The starting design was a 64-residue minibinder, two helices joined by a loop, set against a YbaB/EbfC DNA-binding family protein from Gordonia jinhuaensis.

Target sequence: MLSTNSTAVAEFQRKSAQAQAALEKVRGRGTAGNGATSAMVDAGGRLRDLTFAPTAAKWGDRIPALVLKASRAAEQDAIAQVQKITKPLTDDPRLRQTLAETKSLLSAEEPGKRRPRPKAEESEDAYFRNFSPHDPR

Starting binder sequence: MSEEEKEKKKLIAKIALAAALEMLEEMSKSSPSSGNSLYGIKATINTMSDYFAALIELEEEEEE

The two are predicted to dock like this:
């Protein structure tokens, strides 16, 4: 009989291997222009396929924008699949407990120190706008 | 070896595990525009698994 801790390690290693195998099979799909352009990406967002319907011809100079839109939609689809695959790992109770303990230990080291952590939406926008808002102009 | 060294190793493992967990969450939610790749996601999972095992091993040595 293995200890409960050794069994937990073996279980987590199995979950990790299963997640990695599933990640290799992820294919995110997206379209733009009412189906004129279709893109497919892998779990890392690498473009794996790009197709055009006959109606794509009417878009002319706008085709590059359609490709980007389809690719972004495919990336979002892939992200959703990746999140579903990684969730069993990130929701592991021992990992969540370790994260909470670590945050508590780091806060105790510097009591009263406020992290300069941006708020979810506004701070992220302000950070990107102020720090590195680059147009290629 | 020494109790102090063992506690340092456990703290390092906890910090590394927490960092890997947060990194995996961010990679799972975000666009790969930051250079994330399938290899990078898999490497993060492996790192997380390795530090989890290391932490458990250190805890088992303490429970004699």
């Amino acid at each position: 009989m293995l200890s409960t801790n050794s069994t937990a390690v073996a279980e987590f290693q199995r979950k990790s291997a299963q997640a990695q195998a599933a990640l290799e099979k992820v294919r995110g799909r997206g379209t733009a222009g009412n189906g004129a352009t279709s893109a497919m990406v892998d779990a890392g967002g690498r473009l794996r396929d790009l197709t055009f319907a006959p109606t794509a011809a009417k878009w002319g100079d706008r085709i590059p924008a359609l490709v980007l839109k389809a690719s972004r939609a495919a990336e979002q689809d892939a992200i959703a699949q990746v999140q579903k695959i990684t969730k069993p790992l990130t929701d592991d109770p021992r990992l969540r407990q370790t994260l909470a303990e670590t945050k508590s230990l780091l806060s105790a080291e510097e009591p009263g120190k406020r992290r300069p952590r941006p708020k979810a939406e506004e701070s992220e926008d302000a950070y990107f706008r102020n720090f590195s808002p680059h147009d290629p102009r | 070896m020494s109790e102090e060294e063992k506690e340092k190793k456990k703290l390092i493992a906890k910090i590394a595990l927490a960092a890997a967990l947060e990194m995996l969450e961010e990679m799972s939610k975000s666009s790969p525009s930051s250079g994330n790749s399938l290899y990078g996601i898999k490497a993060t999972i492996n790192t997380m698994s390795d530090y989890f095992a290391a932490l458990i091993e250190l805890e088992e040595e303490e429970e004699e």

The structures and binding effects described here were computed rather than measured, and they may be mistaken.

The binder's first helix lay along the target's helical stretch from Gln83 to Lys103, resting Leu17, Ala18, Leu21 and Leu24 on a surface rich in leucine and threonine. The loop passed the target's Gly44, Gly45 and Glu75. The second helix followed the target's N-terminal helix, with binder Met48 and Phe52 reaching between target Phe12 and Leu95. Salt bridges lined the edges. Each variant was built on the best design so far, the working design, and compared with it.

The modeled complex suggested that K42M left binding essentially unchanged. Lys42, on the second helix, had leaned on target Gln20 and formed a salt bridge with Glu24. Methionine gave up the charge but lay against the target's Gln20, Leu23 and Glu24, with a backbone hydrogen bond to Gln20. The added packing may have offset the lost bridge. Lysine stayed.

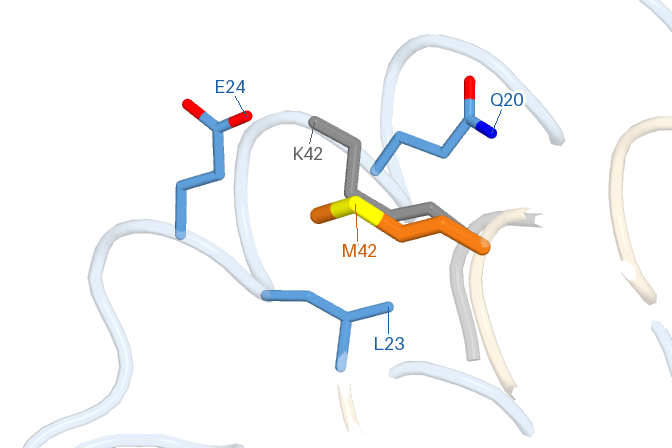
K42M beside target Gln20, Leu23 and Glu24, with the old side chain in gray, the new one in orange and target residues in blue. Each close-up shows one of several predicted models, with close polar atoms joined by dashes; some don't hold up in repeat predictions, and the text doesn't count them.

L24M+S30E was expected to weaken binding. Leu24, on the first helix, had touched the target's Thr86, Leu89 and Thr90, whereas methionine kept only the threonines. In the loop, serine and glutamate alike only grazed target Ile79. A poorer fit at position 24 was plausible, but the two replacements could not be separated, and both were dropped.

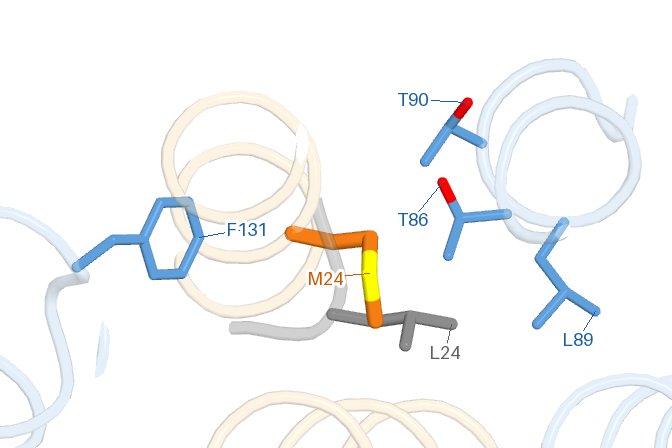
L24M near target Thr86, Leu89 and Thr90.

S28R underperformed the working design in the prediction. Ser28, late in the first helix, had sat against target Gln83 and hydrogen-bonded to Thr86. Arginine extended to the target's Lys87 and Thr90 and added hydrogen bonds, but binder Met48 lost target Phe12 and Leu89, and binder Leu21 lost target Arg96. Accommodating the long side chain may have disturbed packing elsewhere, so serine was retained.

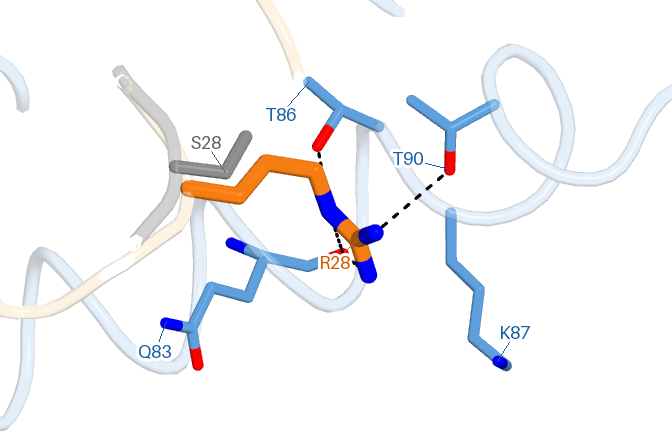
S28R among target Gln83, Thr86, Lys87 and Thr90, with the old binder laid onto the new pose.

Predicted affinity for the I56M variant went up. Ile56, toward the end of the second helix, had contacted the target's Asn5, Val9 and Arg94. Methionine kept Asn5 and Val9 and gained a backbone hydrogen bond to Asn5, although the Arg94 contact lapsed, as did the salt bridges from binder Lys14 and Glu59. An unbranched, flexible side chain may have settled more easily against the target's N-terminal helix. This became the working design.

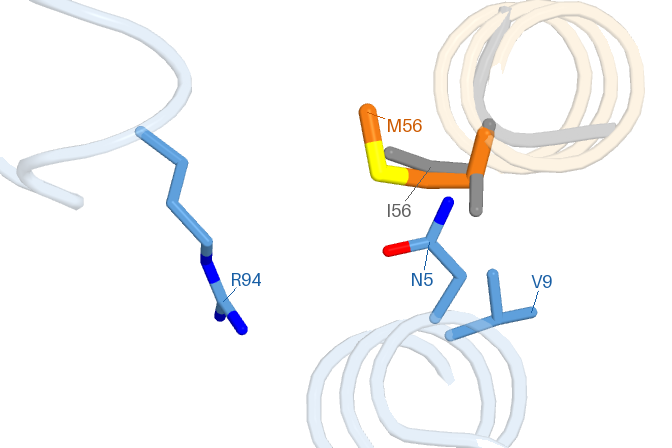
I56M with target Asn5, Val9 and Arg94.

I41M, when modeled, appeared to leave binding unaffected. Ile41, on the second helix, had only brushed the target's Leu23 and Ala43. Methionine engaged both and reached Val82, but binder Met48 lost target Leu89 and Leu95. One patch of hydrophobic contact seemed to have been traded for another, and the replacement was not kept.

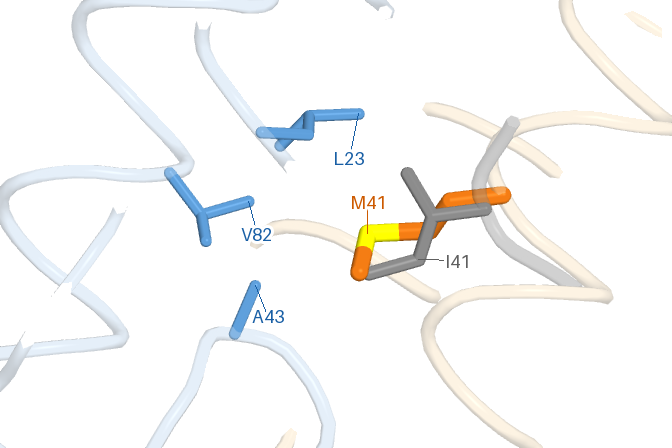
I41M facing target Leu23, Ala43 and Val82.

The model suggested that E60A made little difference to binding. Glu60, near the binder's C-terminus, had hydrogen-bonded to target Ser3, while alanine just skimmed Asn5. A peripheral hydrogen bond, competing with water, was probably worth little. The working design kept its glutamate.

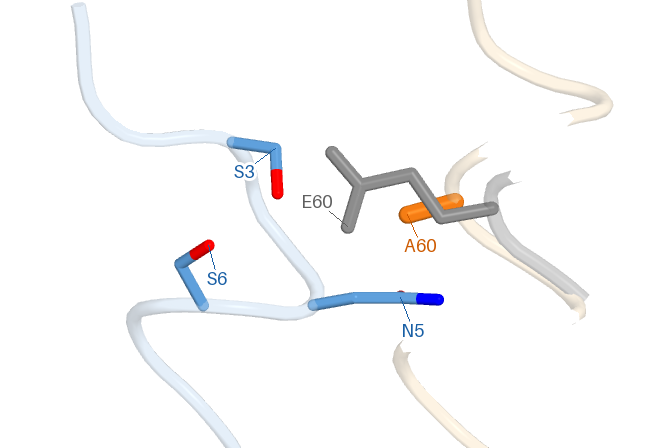
E60A near target Ser3, Asn5 and Ser6.

L21T+Y51N was expected to improve binding. Leu21, in the middle of the first helix, had spanned the target's Thr90, Leu95, Arg96 and Leu99, and the smaller threonine retained only Leu99. Neither tyrosine nor asparagine at position 51, on the second helix, made steady contact with the target. Binder Ser28 gained a backbone hydrogen bond to target Gln83, but the first helix lost other packing, so the contacts did not explain the gain. Both replacements were carried forward, with the credit unassigned.

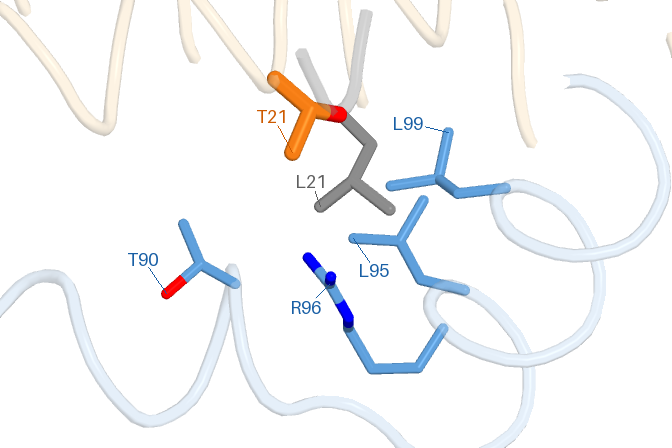
L21T against target Thr90, Leu95, Arg96 and Leu99.

S31P roughly matched the working design in computed binding. Ser31, in the loop, had donated a hydrogen bond to target Glu75. Proline could not do so and made only glancing contact with Ile79. Either the bond mattered little or a stiffer loop compensated for it. Serine remained.

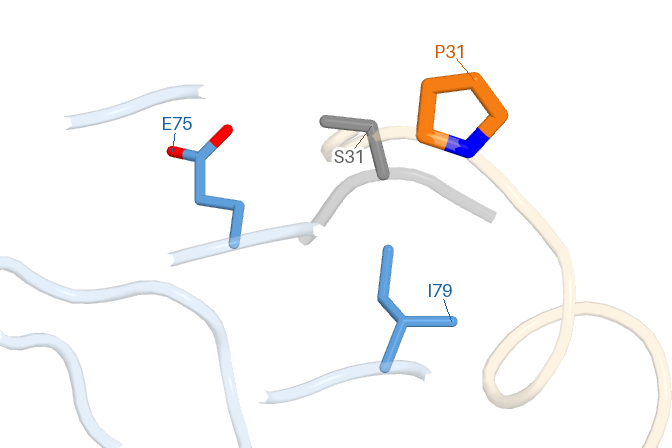
S31P near target Glu75 and Ile79.

Predicted affinity for the F52V variant fell sharply. The ring of Phe52, on the second helix, had filled a site formed by the target's Ala8, Val9, Phe12, Arg94 and Leu95. Valine reached only Phe12, and the neighboring binder Ala53 lost target Val9. Hydrophobic character alone was apparently insufficient without the bulk to bridge the two target helices. The variant was discarded.

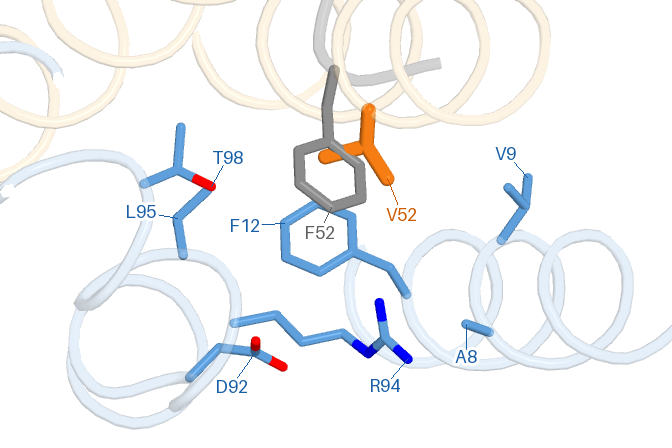
F52V in the site bordered by target Ala8, Val9, Phe12, Arg94 and Leu95.

In the model, L17F+L24V appeared to impair binding severely. Both positions lay on the first helix. Leu17 had rested on target Leu95, and phenylalanine added Thr98, while valine at 24 touched target Thr86 and Thr90 just as leucine had. These contacts did not account for so large a loss. The ring may have crowded the interface, or the short, branched valine may have suited the helix poorly. Both leucines stayed.

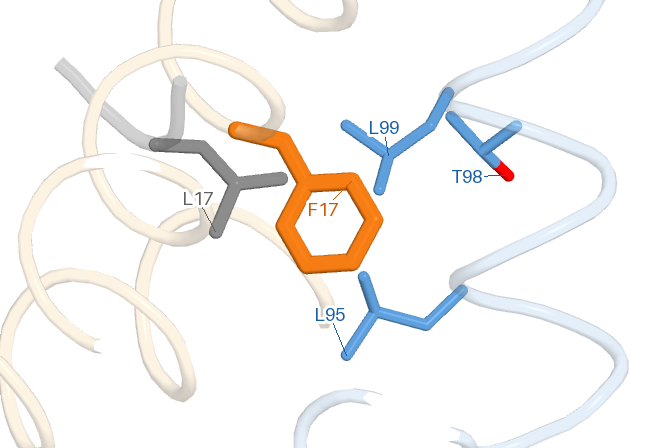
L17F beside target Leu95, Thr98 and Leu99.

The modeled complex suggested that K14E+A18H did not appreciably change binding. On the first helix, position 14 lay against target Thr102 with either charge. Ala18 had scarcely reached target Leu99, whereas histidine contacted Leu99, Lys103 and Leu106 and hydrogen-bonded to Thr102. There was evidently room for a larger residue, but contacts slipped elsewhere, including that between binder Phe52 and target Val9. Neither replacement was adopted.

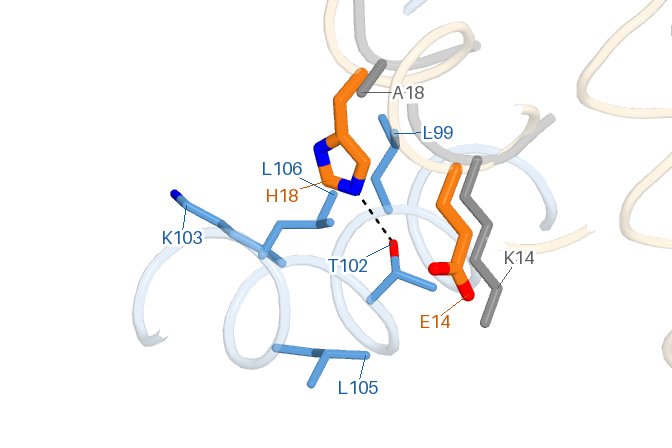
A18H and K14E along target Leu99, Thr102, Lys103, Leu105 and Leu106.

A18L+S49A was expected to strengthen binding. Leucine at 18 covered the target's Leu99, Thr102 and Lys103, where alanine had made little contact. On the second helix, alanine at 49 sat on target Phe12 as serine had, and binder Met48 regained target Leu89. Leucine plausibly suited that largely nonpolar patch, while alanine favors helices and spared a hydroxyl from lying against the ring. Either could have supplied the gain, and the pair entered the working design.

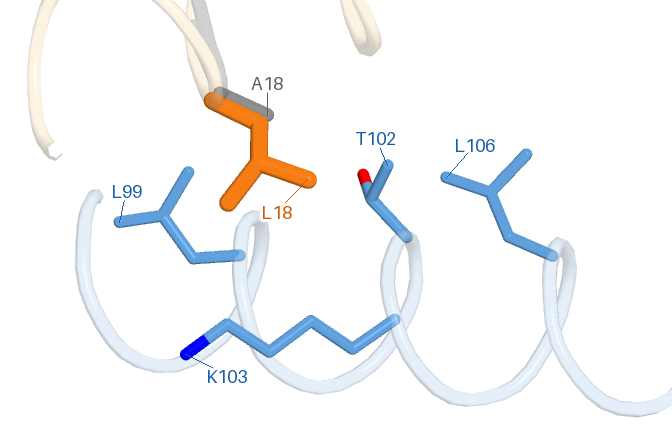
A18L against target Leu99, Thr102, Lys103 and Leu106.

P32R+M56T fell short of the working design in predicted binding. Pro32 had nestled against the target's Gly45, Glu75 and Ile79, but arginine found no stable partner, despite the nearby glutamate. Threonine at 56 kept target Asn5 and Val9 but lost the backbone hydrogen bond and the Arg94 contact that methionine had by then recovered. Binder Phe52 also lost target Ala8 and Leu95. Either replacement could have loosened the fit, and neither was kept.

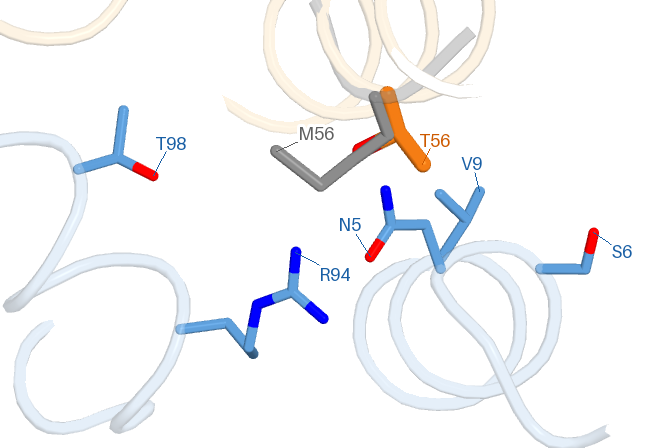
M56T near target Asn5, Val9 and Arg94.

Predicted affinity for the K14M+I41M variant stayed about the same. Methionine at 14 added target Leu105 to the existing Thr102 contact, and methionine at 41 again pressed more closely than isoleucine on target Leu23 and Ala43. Meanwhile, binder Glu59 came near the like-charged target Glu101. As with I41M alone, extra contact brought no clear benefit, and the working design stood.

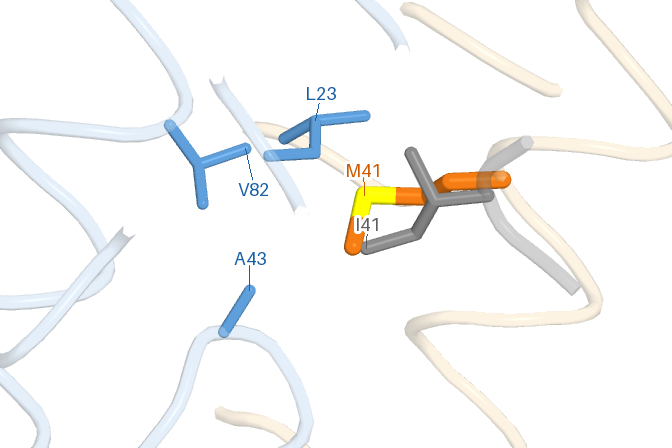
I41M alongside target Leu23, Ala43 and Val82.

S37A, as modeled, appeared to impair binding. Serine and alanine at this loop position both only brushed target Gly44. Binder Met48 lost target Leu89, but that had also happened without a net penalty, so the contacts offered little explanation. Serines just ahead of a helix often cap it, and this hydroxyl may have helped to shape the turn. Ser37 was retained.

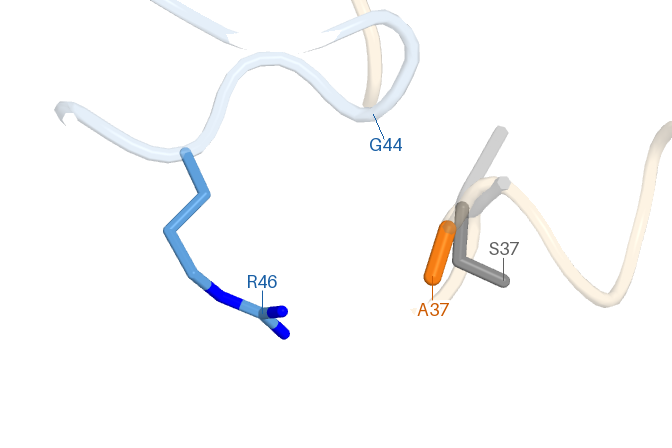
S37A near target Gly44 and Arg46.

The model suggested that F52P greatly loosened binding. Phenylalanine had tied the target's Ala8, Val9 and Phe12 to its Arg94 and Leu95, whereas the proline variant could not be placed reliably on the target. Proline lacks both the ring's reach and the backbone NH that a helix needs, so it probably emptied the site and distorted the second helix. It was rejected.

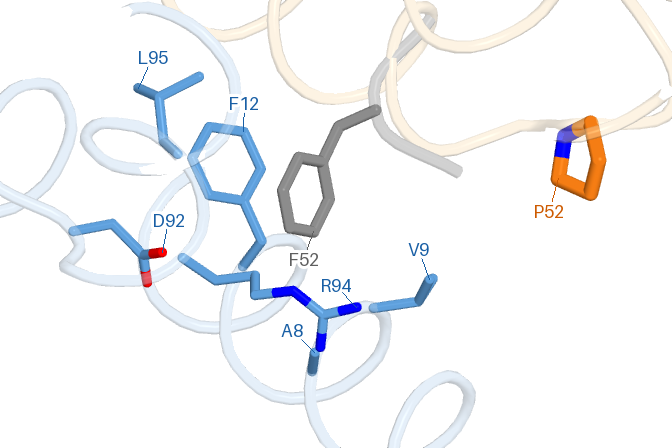
F52P laid onto the earlier design's pose, with target Ala8, Val9, Phe12, Arg94 and Leu95.

N36Y was expected to leave binding about as it was. Asparagine and tyrosine at this loop position each made only marginal contact with target Gly44, so the larger side chain apparently found nothing to bury itself against. Asparagine stayed.

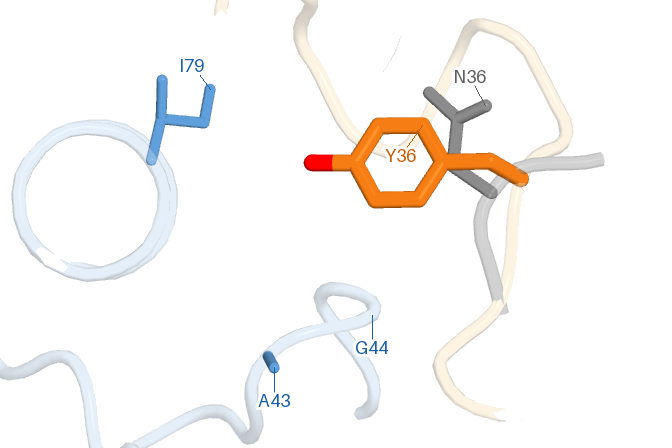
N36Y near target Ala43, Gly44 and Ile79.

The best design overall carried A18L+L21T+S49A+Y51N+I56M. Its predicted binding was far better than that of the start, and its interface was modeled with confidence.

Final binder sequence: MSEEEKEKKKLIAKIALLAATEMLEEMSKSSPSSGNSLYGIKATINTMADNFAALMELEEEEEE

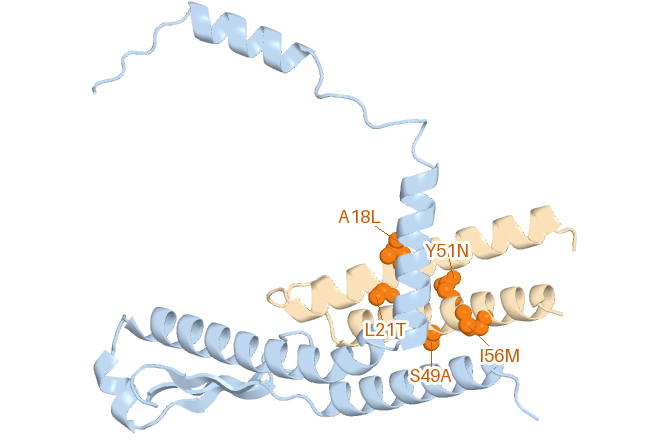
The final complex, with the target in pale blue, the binder in pale orange and side chains that differ from the start as orange spheres.

Above all, the predictions favored a large hydrophobic side chain at binder position 52, where phenylalanine bridged target Phe12 and Leu95. They also favored methionine at 56, against target Asn5 and Val9. Leucine at 18, on target Leu99, with alanine at 49, on target Phe12, was preferred as a pair, as was threonine at 21 with asparagine at 51. The leucines at 17 and 24 and the proline at 32 seemed worth preserving, although they were only changed alongside other residues, and serine was preferred at 28 and 37.

The predictions argued against valine or proline at 52, arginine at 28 and alanine at 37. They placed little value on added bulk at 36 or 41, and tolerated the loss of polar contacts at 31, 42 and 60. On this target they favored well-fitted nonpolar packing along both helices over simply adding contacts.